Researcher: The site is a mostly helical surface where charged side chains and amides lie among a few hydrophobic ones. A binder has to cover the hydrophobic groups while giving the polar ones partners as good as the water they lose. The target is an alpha-glycerophosphate oxidase C-terminal domain-containing protein from a Deltaproteobacteria bacterium, and the binder is a nanobody, numbered sequentially along its chain.

Target sequence: MSDQRLLSPLVPGRPEILAIVDWAVHRELAQTVCDVMVRRTQLYFRDTNQGLDATEAVADRMAELLGWDEDRRNEEVLRYQDEVALSRRWRDEL

Starting nanobody: QVQLVESGGGLVQPGRSLRLSCAASGYTSGTYARAWYRQAPGKQRELVASIYYLGLTNYADSVKGRFTISRDNGKNTVYLQMNSLKPEDTAVYYCNVRSGKYWGQGTQVTVSS

In silico complex, binder last:
């Protein structure tokens, strides 16, 4: 039975679906949320919000696929959010 | 178990303001994203605004400059300040925790002249 969650969009209004995480992990050997967001799907560059709305769904799916506990899942979410915050700091300076 | 209670909705004239509140109880981590969604009759639920752990925010293009999301971690509450309201902002507004994992029951906002 296929997992219908895998057809859910990662970011509202964008075509990328949760199954792209499975592809990134299994075929492209993604190990971190940053791997998926920056290097595999490139939502970091393609989405106007740098994929932040997808971060938790990606982390939750990677936790299922890679066996992360909740602490590791939370760590990965924070690492990606910190990457985004860093990228925006120079933009927000006046 | 996470429980979310929205408040602050109502009927207002165009150009006026409302402030929505979403109080959370139960397990809620500061690492979970907090968000407001809205759903107009006959339309899909859409993201309005999000706030993340480090204070990053995101807004739908249709509300940028008019709406402001904020939080009070001491009260475990998230707010949506809605200024310059337009008839197209009419919808049921839902608060959300953990990217769609937990939802409130919604509060109606109606903007009508």
């Amino acid at each position: 039975m296929s997992d219908q969650r895998l057809l859910s969009p990662l970011v509202p209004g964008r075509p990328e679906i949760l199954a792209i995480v499975d592809w990134a992990v299994h075929r492209e050997l993604a190990q971190t949320v940053c791997d998926v967001m920056v290097r595999r799907t490139q939502l970091y560059f393609r989405d106007t919000n740098q994929g932040l709305d997808a971060t938790e769904a990606v982390a939750d799916r990677m936790a299922e696929l890679l066996g992360w506990d909740e602490d590791r899942r939370n760590e990965e979410v924070l690492r990606y959010q910190d990457e985004v915050a860093l990228s925006r700091r120079w933009r927000d300076e006046l | 178990q996470v429980q979310l209670v929205e408040s602050g909705g109502g009927l207002v004239q165009p150009g006026r303001s409302l402030r929505l509140s979403c109080a959370a109880s139960g397990y809620t981590s500061g690492t979970y994203a907090r968000a407001w969604y809205r759903q107009a009759p006959g339309k899909q639920r859409e993201l309005v605004a999000s706030i993340y752990y480090l204070g990053l925010t995101n807004y739908a293009d249709s509300v940028k400059g008019r709406f402001t999301i904020s939080r009070d971690n001491g009260k475990n509450t998230v707010y949506l300040q809605m200024n310059s309201l337009k008839p197209e902002d009419t919808a049921v507004y839902y608060c959300n925790v953990r990217s769609g994992k937990y939802w409130g029951q919604g509060t109606q906002v109606t903007v009508s002249s």

Modeller: All structures and binding changes here are computed, with none measured in the lab. Each trial is compared with the parent sequence, meaning the best design so far. The starting nanobody has no reliable predicted position on the target.

Researcher: What does Tyr32Lys do in the binder's CDR1 loop?

Modeller: It gives a poorer predicted binder. An aromatic ring becomes a flexible, positively charged chain, but neither version docks convincingly, so no contact explains the difference.

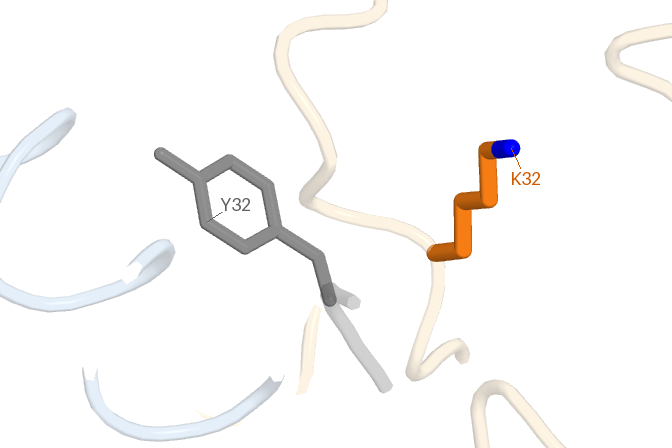
Tyr32Lys, with no target residue near enough to draw; close-ups show the old side chain in gray, the new one in orange and target residues in blue. Only one of the repeated predictions is pictured each time, with dashes for its possible hydrogen bonds; a bond that most other predictions lack is treated as absent in the text.

Researcher: And Ser50Gly, in CDR2?

Modeller: The predicted effect is negative. Glycine gives up a hydroxyl and loosens the backbone, though with the placement still uncertain I cannot say whether either matters.

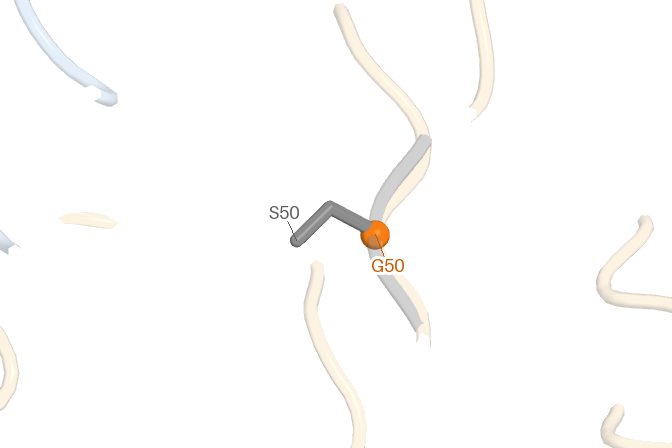
Ser50Gly, with no target residue within drawing range.

Researcher: How does Tyr52Thr fare in the same loop?

Modeller: This variant is expected to be a weaker binder. Threonine keeps a hydroxyl but has much less reach and surface than tyrosine. There is no dependable interface in which to trace that loss.

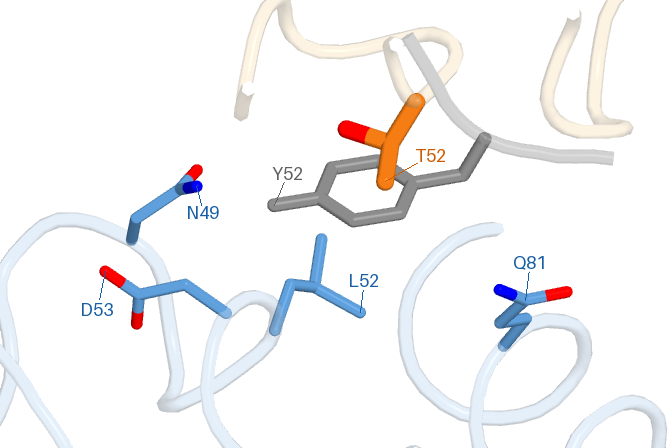
Tyr52Thr with target residues Asn49, Leu52, Asp53 and Gln81.

Researcher: What about Asn58Pro, further along CDR2?

Modeller: It is a poorer predicted binder. Proline restricts the backbone and removes its hydrogen-bond donor, which can disturb a strand, but the uncertain docking leaves the cause open.

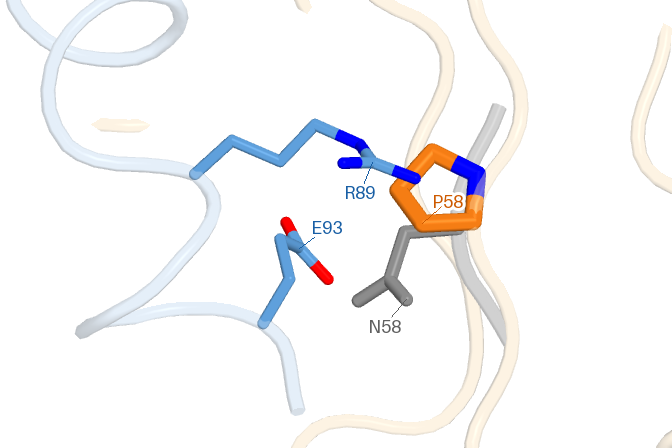
Asn58Pro with target residues Arg89 and Glu93.

Researcher: What comes of Leu56Tyr, also in CDR2?

Modeller: Its predicted effect is negative. The larger, aromatic side chain leaves the nanobody without a settled position, as leucine does.

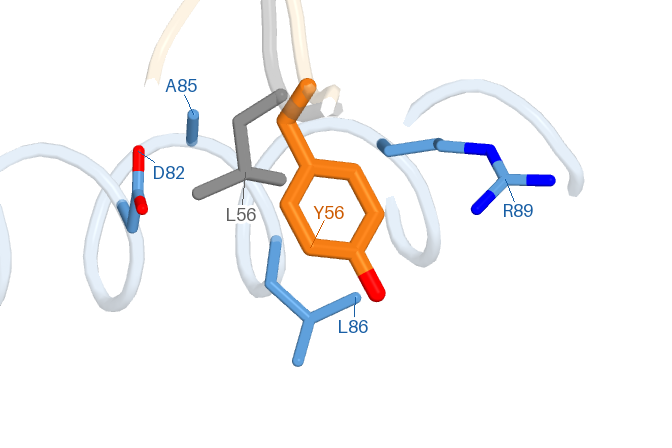
Leu56Tyr with target residues Asp82, Ala85, Leu86 and Arg89.

Researcher: What happens in CDR3 with Ser99Glu?

Modeller: We expect a weaker binder. The mutation adds length and negative charge, and no trustworthy arrangement emerges to show what that charge would face.

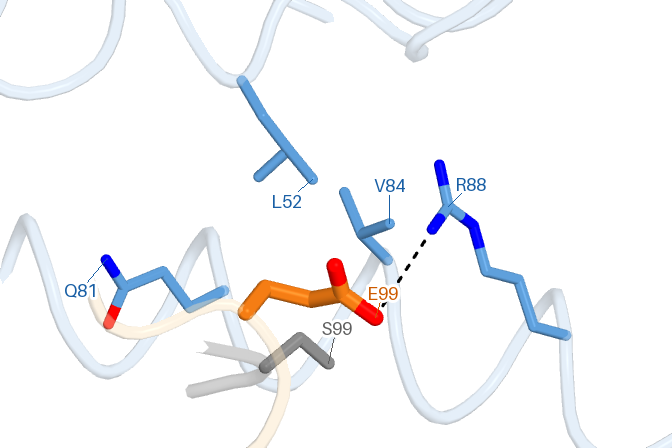
Ser99Glu with target residues Leu52, Gln81, Val84 and Arg88.

Researcher: And Ser99His at the same position?

Modeller: That is also a poorer predicted binder. Both replacements are bigger than serine, so size may count, but without a credible complex this is only a guess.

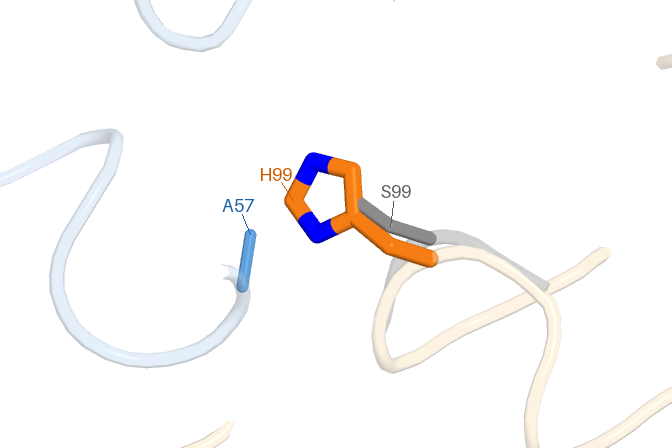
Ser99His with target residue Ala57.

Researcher: How does Asn58Gln compare with the parent sequence?

Modeller: The predicted effect is negative. Glutamine keeps the amide and moves it out by a methylene group. The docking remains too uncertain to say why that is unfavorable.

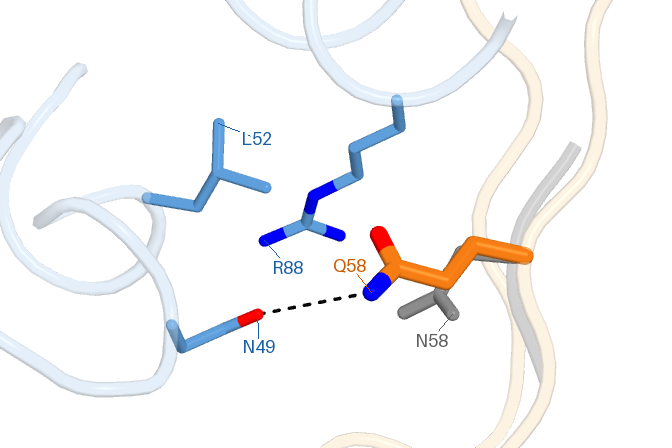
Asn58Gln with target residues Asn49, Leu52 and Arg88.

Researcher: What does Leu56Phe give?

Modeller: A variant expected to be a weaker binder, again with no reliable placement. Neither aromatic ring improves on leucine here, and the starting design is still the parent sequence.

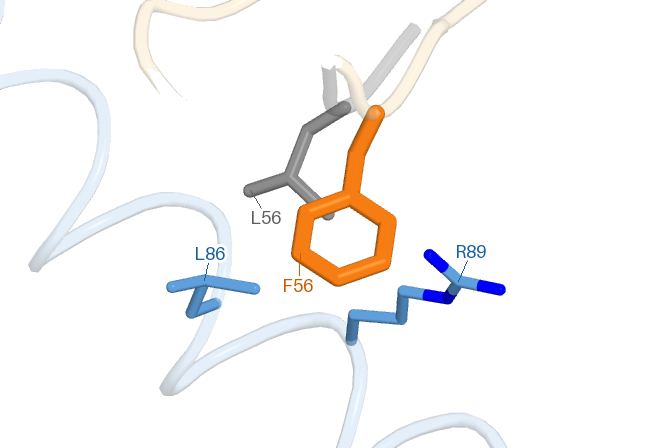
Leu56Phe with target residues Leu86 and Arg89.

Researcher: What is the result of Ala33Asp, in CDR1?

Modeller: It is a far better predicted binder and becomes the parent sequence. Where the alanine version had no clear position, the nanobody now docks confidently. Its Asp33 hydrogen-bonds to the target's Gln81, lies against the target's Glu56 and makes a backbone hydrogen bond with that glutamate. Having these negative charges close together should cost something. I infer that the Gln81 bond, which alanine's methyl group cannot make, helps fix an arrangement that outweighs the cost.

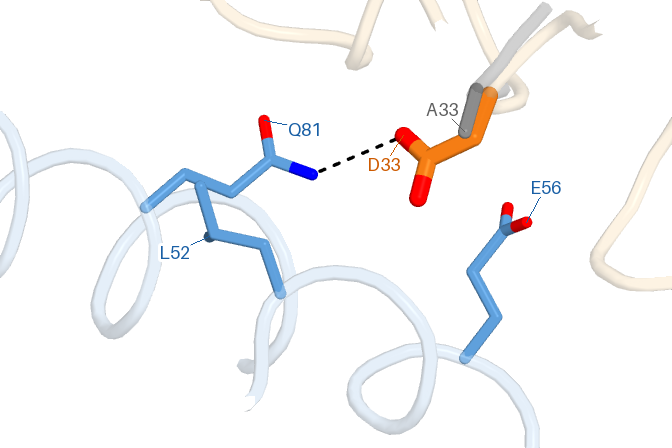
Ala33Asp with target residues Leu52, Glu56 and Gln81.

Researcher: What follows from Asp33Phe on that new parent?

Modeller: The predicted effect is strongly negative. The confident docking disappears, along with the contacts to the target's Glu56 and Gln81. Phenylalanine removes the charge repulsion, but it is bulky and, like alanine, has no side-chain hydrogen-bonding group. The position seems to need a compact polar residue, so Asp33 stays.

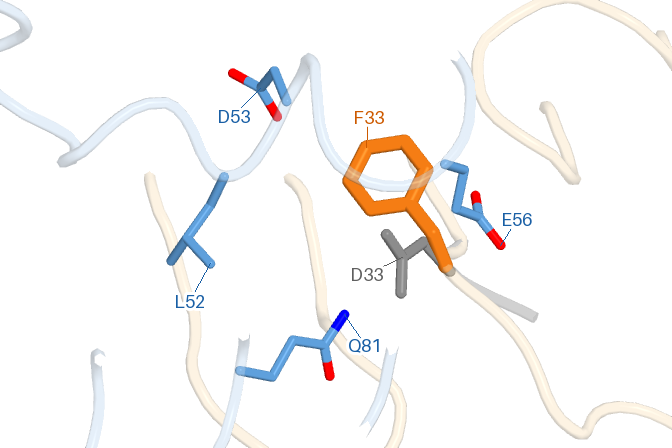
Asp33Phe with target residues Leu52, Asp53, Glu56 and Gln81.

Researcher: And Arg98Lys, in CDR3?

Modeller: It is expected to be a much weaker binder. The binder's Arg98 forms salt bridges with the target's Asp60 and Glu70 and rests against Glu56, despite the positive Arg73 nearby. With lysine, the complex is no longer reliably placed. Charge alone is apparently insufficient: arginine's broad guanidinium group can span separate carboxylates in a way that lysine's amine probably cannot.

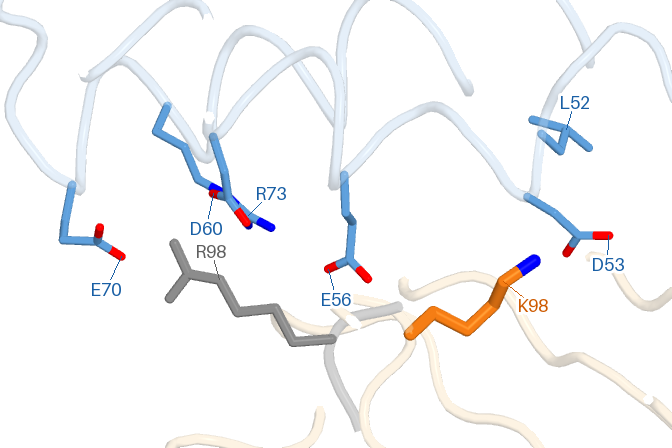
Arg98Lys with target residues Glu56, Asp60, Glu70 and Arg73.

Researcher: How does Tyr53Gly turn out, in CDR2?

Modeller: The predicted effect is positive, and the mutation is carried forward. The binder's Tyr53 leans on the target's Leu78 and has a backbone hydrogen bond with Gln81. Glycine keeps that bond and gives up the Leu78 contact. A lost contact does not explain a gain, but glycine may let the loop adopt a more comfortable shape.

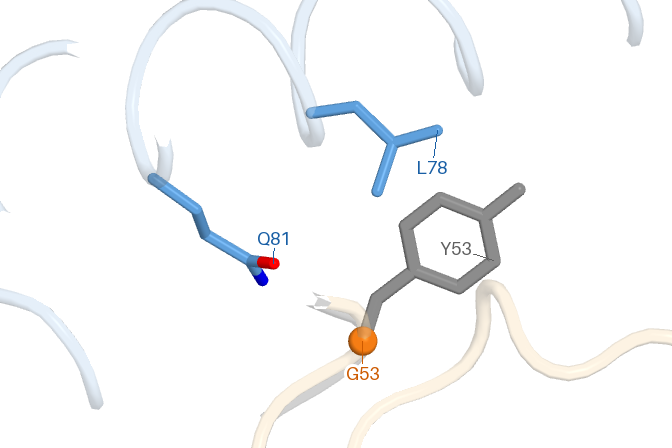
Tyr53Gly with target residues Leu78 and Gln81.

Researcher: What about Tyr32Phe, in CDR1?

Modeller: It is a poorer predicted binder. Removing the hydroxyl costs the binder's Tyr32 its hydrogen bond to the target's Glu70. Phenylalanine instead nestles against Glu56, Asn74, Val77 and Leu78, with a backbone hydrogen bond to Glu56. Elsewhere, the binder's Gly30 gains a backbone bond to the target's Arg73, while its Thr31 loses packing against Asn74 and Leu78, and its Leu54 slips off Leu78. The new contacts apparently fail to repay these losses, so tyrosine stays.

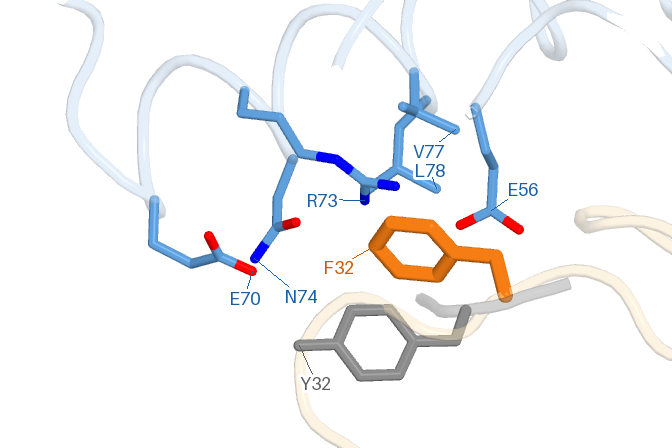
Tyr32Phe with target residues Glu56, Glu70, Arg73, Asn74, Val77 and Leu78.

Researcher: What does Leu54Asn do in CDR2?

Modeller: This variant is expected to be a stronger binder, and it becomes the parent sequence. Leucine lies against the target's Leu78, Gln81 and Asp82, with a backbone hydrogen bond to Gln81. Asparagine keeps that bond and the Gln81 packing, leaves Leu78, and adds hydrogen bonds to the Gln81 backbone and to Asp82. The binder's Tyr52 also comes against Gln81, while its Leu56 loses touch with the target's Leu52. The amide probably suits this spot because it satisfies polar groups that leucine merely covers.

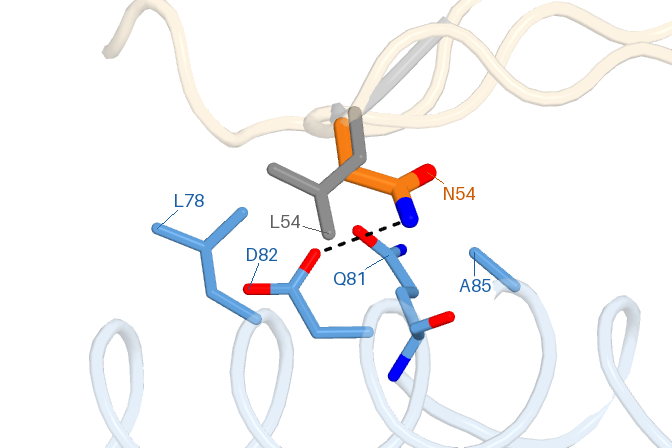
Leu54Asn with target residues Leu78, Gln81, Asp82 and Ala85.

Researcher: How does Leu56Tyr fare on this parent sequence?

Modeller: It is a far poorer predicted binder. The binder's Leu56 sits on a small hydrophobic patch formed by the target's Val84 and Ala85. Tyrosine keeps Ala85 but trades Val84 for Arg88. A branched aliphatic chain seems to fit the patch better than a long, flat ring. That agrees with the earlier tyrosine and phenylalanine results, although those lacked a reliable structure.

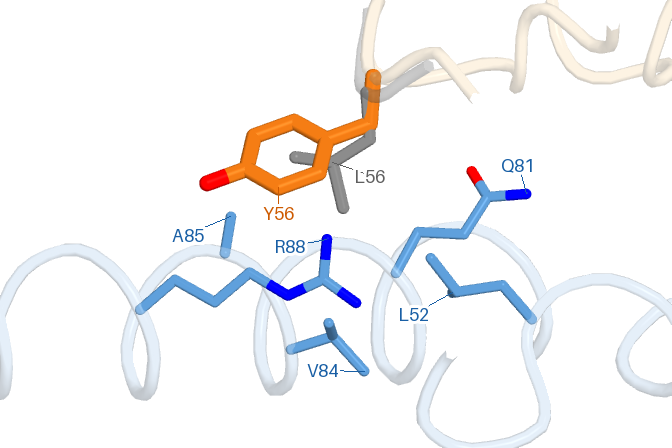
Leu56Tyr with target residues Val84, Ala85 and Arg88.

Researcher: And Thr31Leu, in CDR1?

Modeller: The predicted effect is about neutral, so the parent sequence stands. Threonine hydrogen-bonds to the target's Asn74 and touches Leu78, whereas leucine only rests against Asn74. Meanwhile the binder's Ser50 gains a hydrogen bond to the target's Asp53, and its Tyr52 packs closer to that aspartate. These gains may offset the local losses.

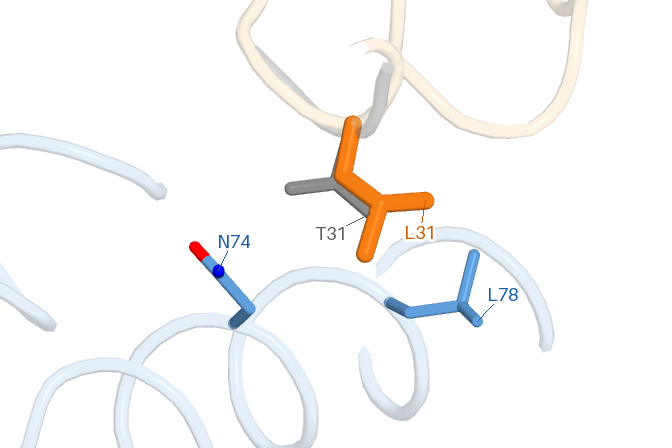
Thr31Leu with target residues Asn74 and Leu78.

Researcher: What is the outcome of Tyr52Ile, in CDR2?

Modeller: We expect a much weaker binder. The binder's Tyr52 hydrogen-bonds to the target's Asn49 and Asp53 while lying against Leu52 and Gln81. Isoleucine preserves the packing but cannot make those bonds. The binder's Asn58 also loses contact with Asn49, though its Tyr32 now touches the target's Arg73. The likely requirement is a hydroxyl held at the end of a ring, which would also fit the earlier result with the shorter threonine.

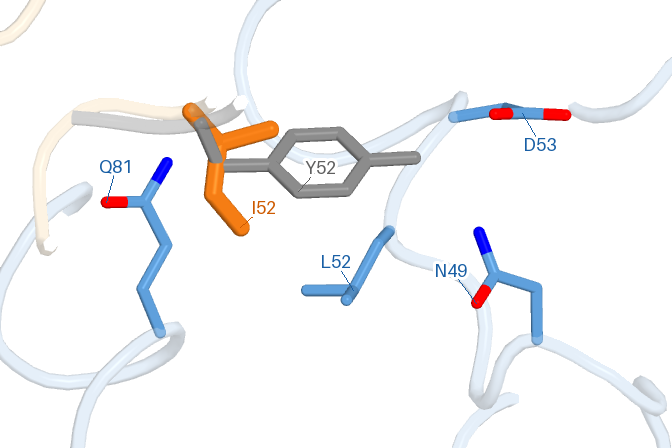
Tyr52Ile with target residues Asn49, Leu52, Asp53 and Gln81.

Researcher: Which design is best overall?

Modeller: Ala33Asp/Tyr53Gly/Leu54Asn. It is a far better predicted binder than the starting nanobody and has a confidently modelled interface, though whether it really binds is unknown.

Final nanobody: QVQLVESGGGLVQPGRSLRLSCAASGYTSGTYDRAWYRQAPGKQRELVASIYGNGLTNYADSVKGRFTISRDNGKNTVYLQMNSLKPEDTAVYYCNVRSGKYWGQGTQVTVSS

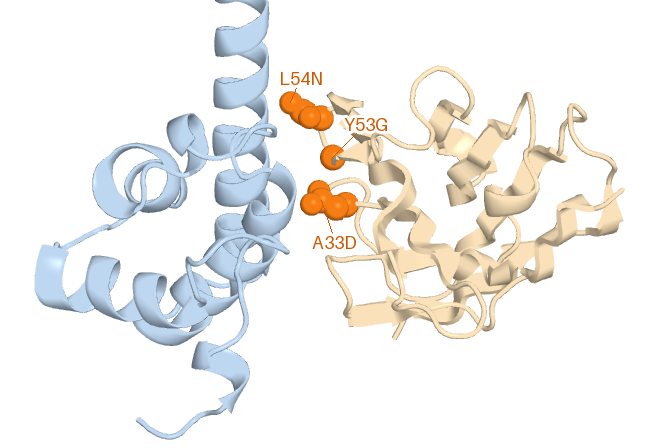
The whole final complex, with the target in pale blue, the binder in pale orange and the side chains that differ from the start as orange spheres.

Researcher: So what does this target want from a binder?

Modeller: The predictions favor well-placed polar groups. The target's Gln81 is a hub, met by the binder's Asp33, Tyr52, Gly53 and Asn54. They favor compact, polar aspartate at binder position 33, glycine over tyrosine at 53, and an amide at 54 that also reaches the target's Asp82. Tyrosine at 52 supplies hydrogen bonds to the target's Asn49 and Asp53, and arginine at 98 bridges the target's Asp60 and Glu70.

Around these, the binder's Leu56 covers the target's Val84 and Ala85, its Asn58 touches Asn49, and its Ser99 hydrogen-bonds to Glu56. Binder position 31 accepts threonine or leucine, while 32 prefers tyrosine to phenylalanine. The predictions argue against aromatic rings at 33 or 56, lysine in place of arginine at 98, and giving up the tyrosine hydrogen bonds at 52 for packing alone.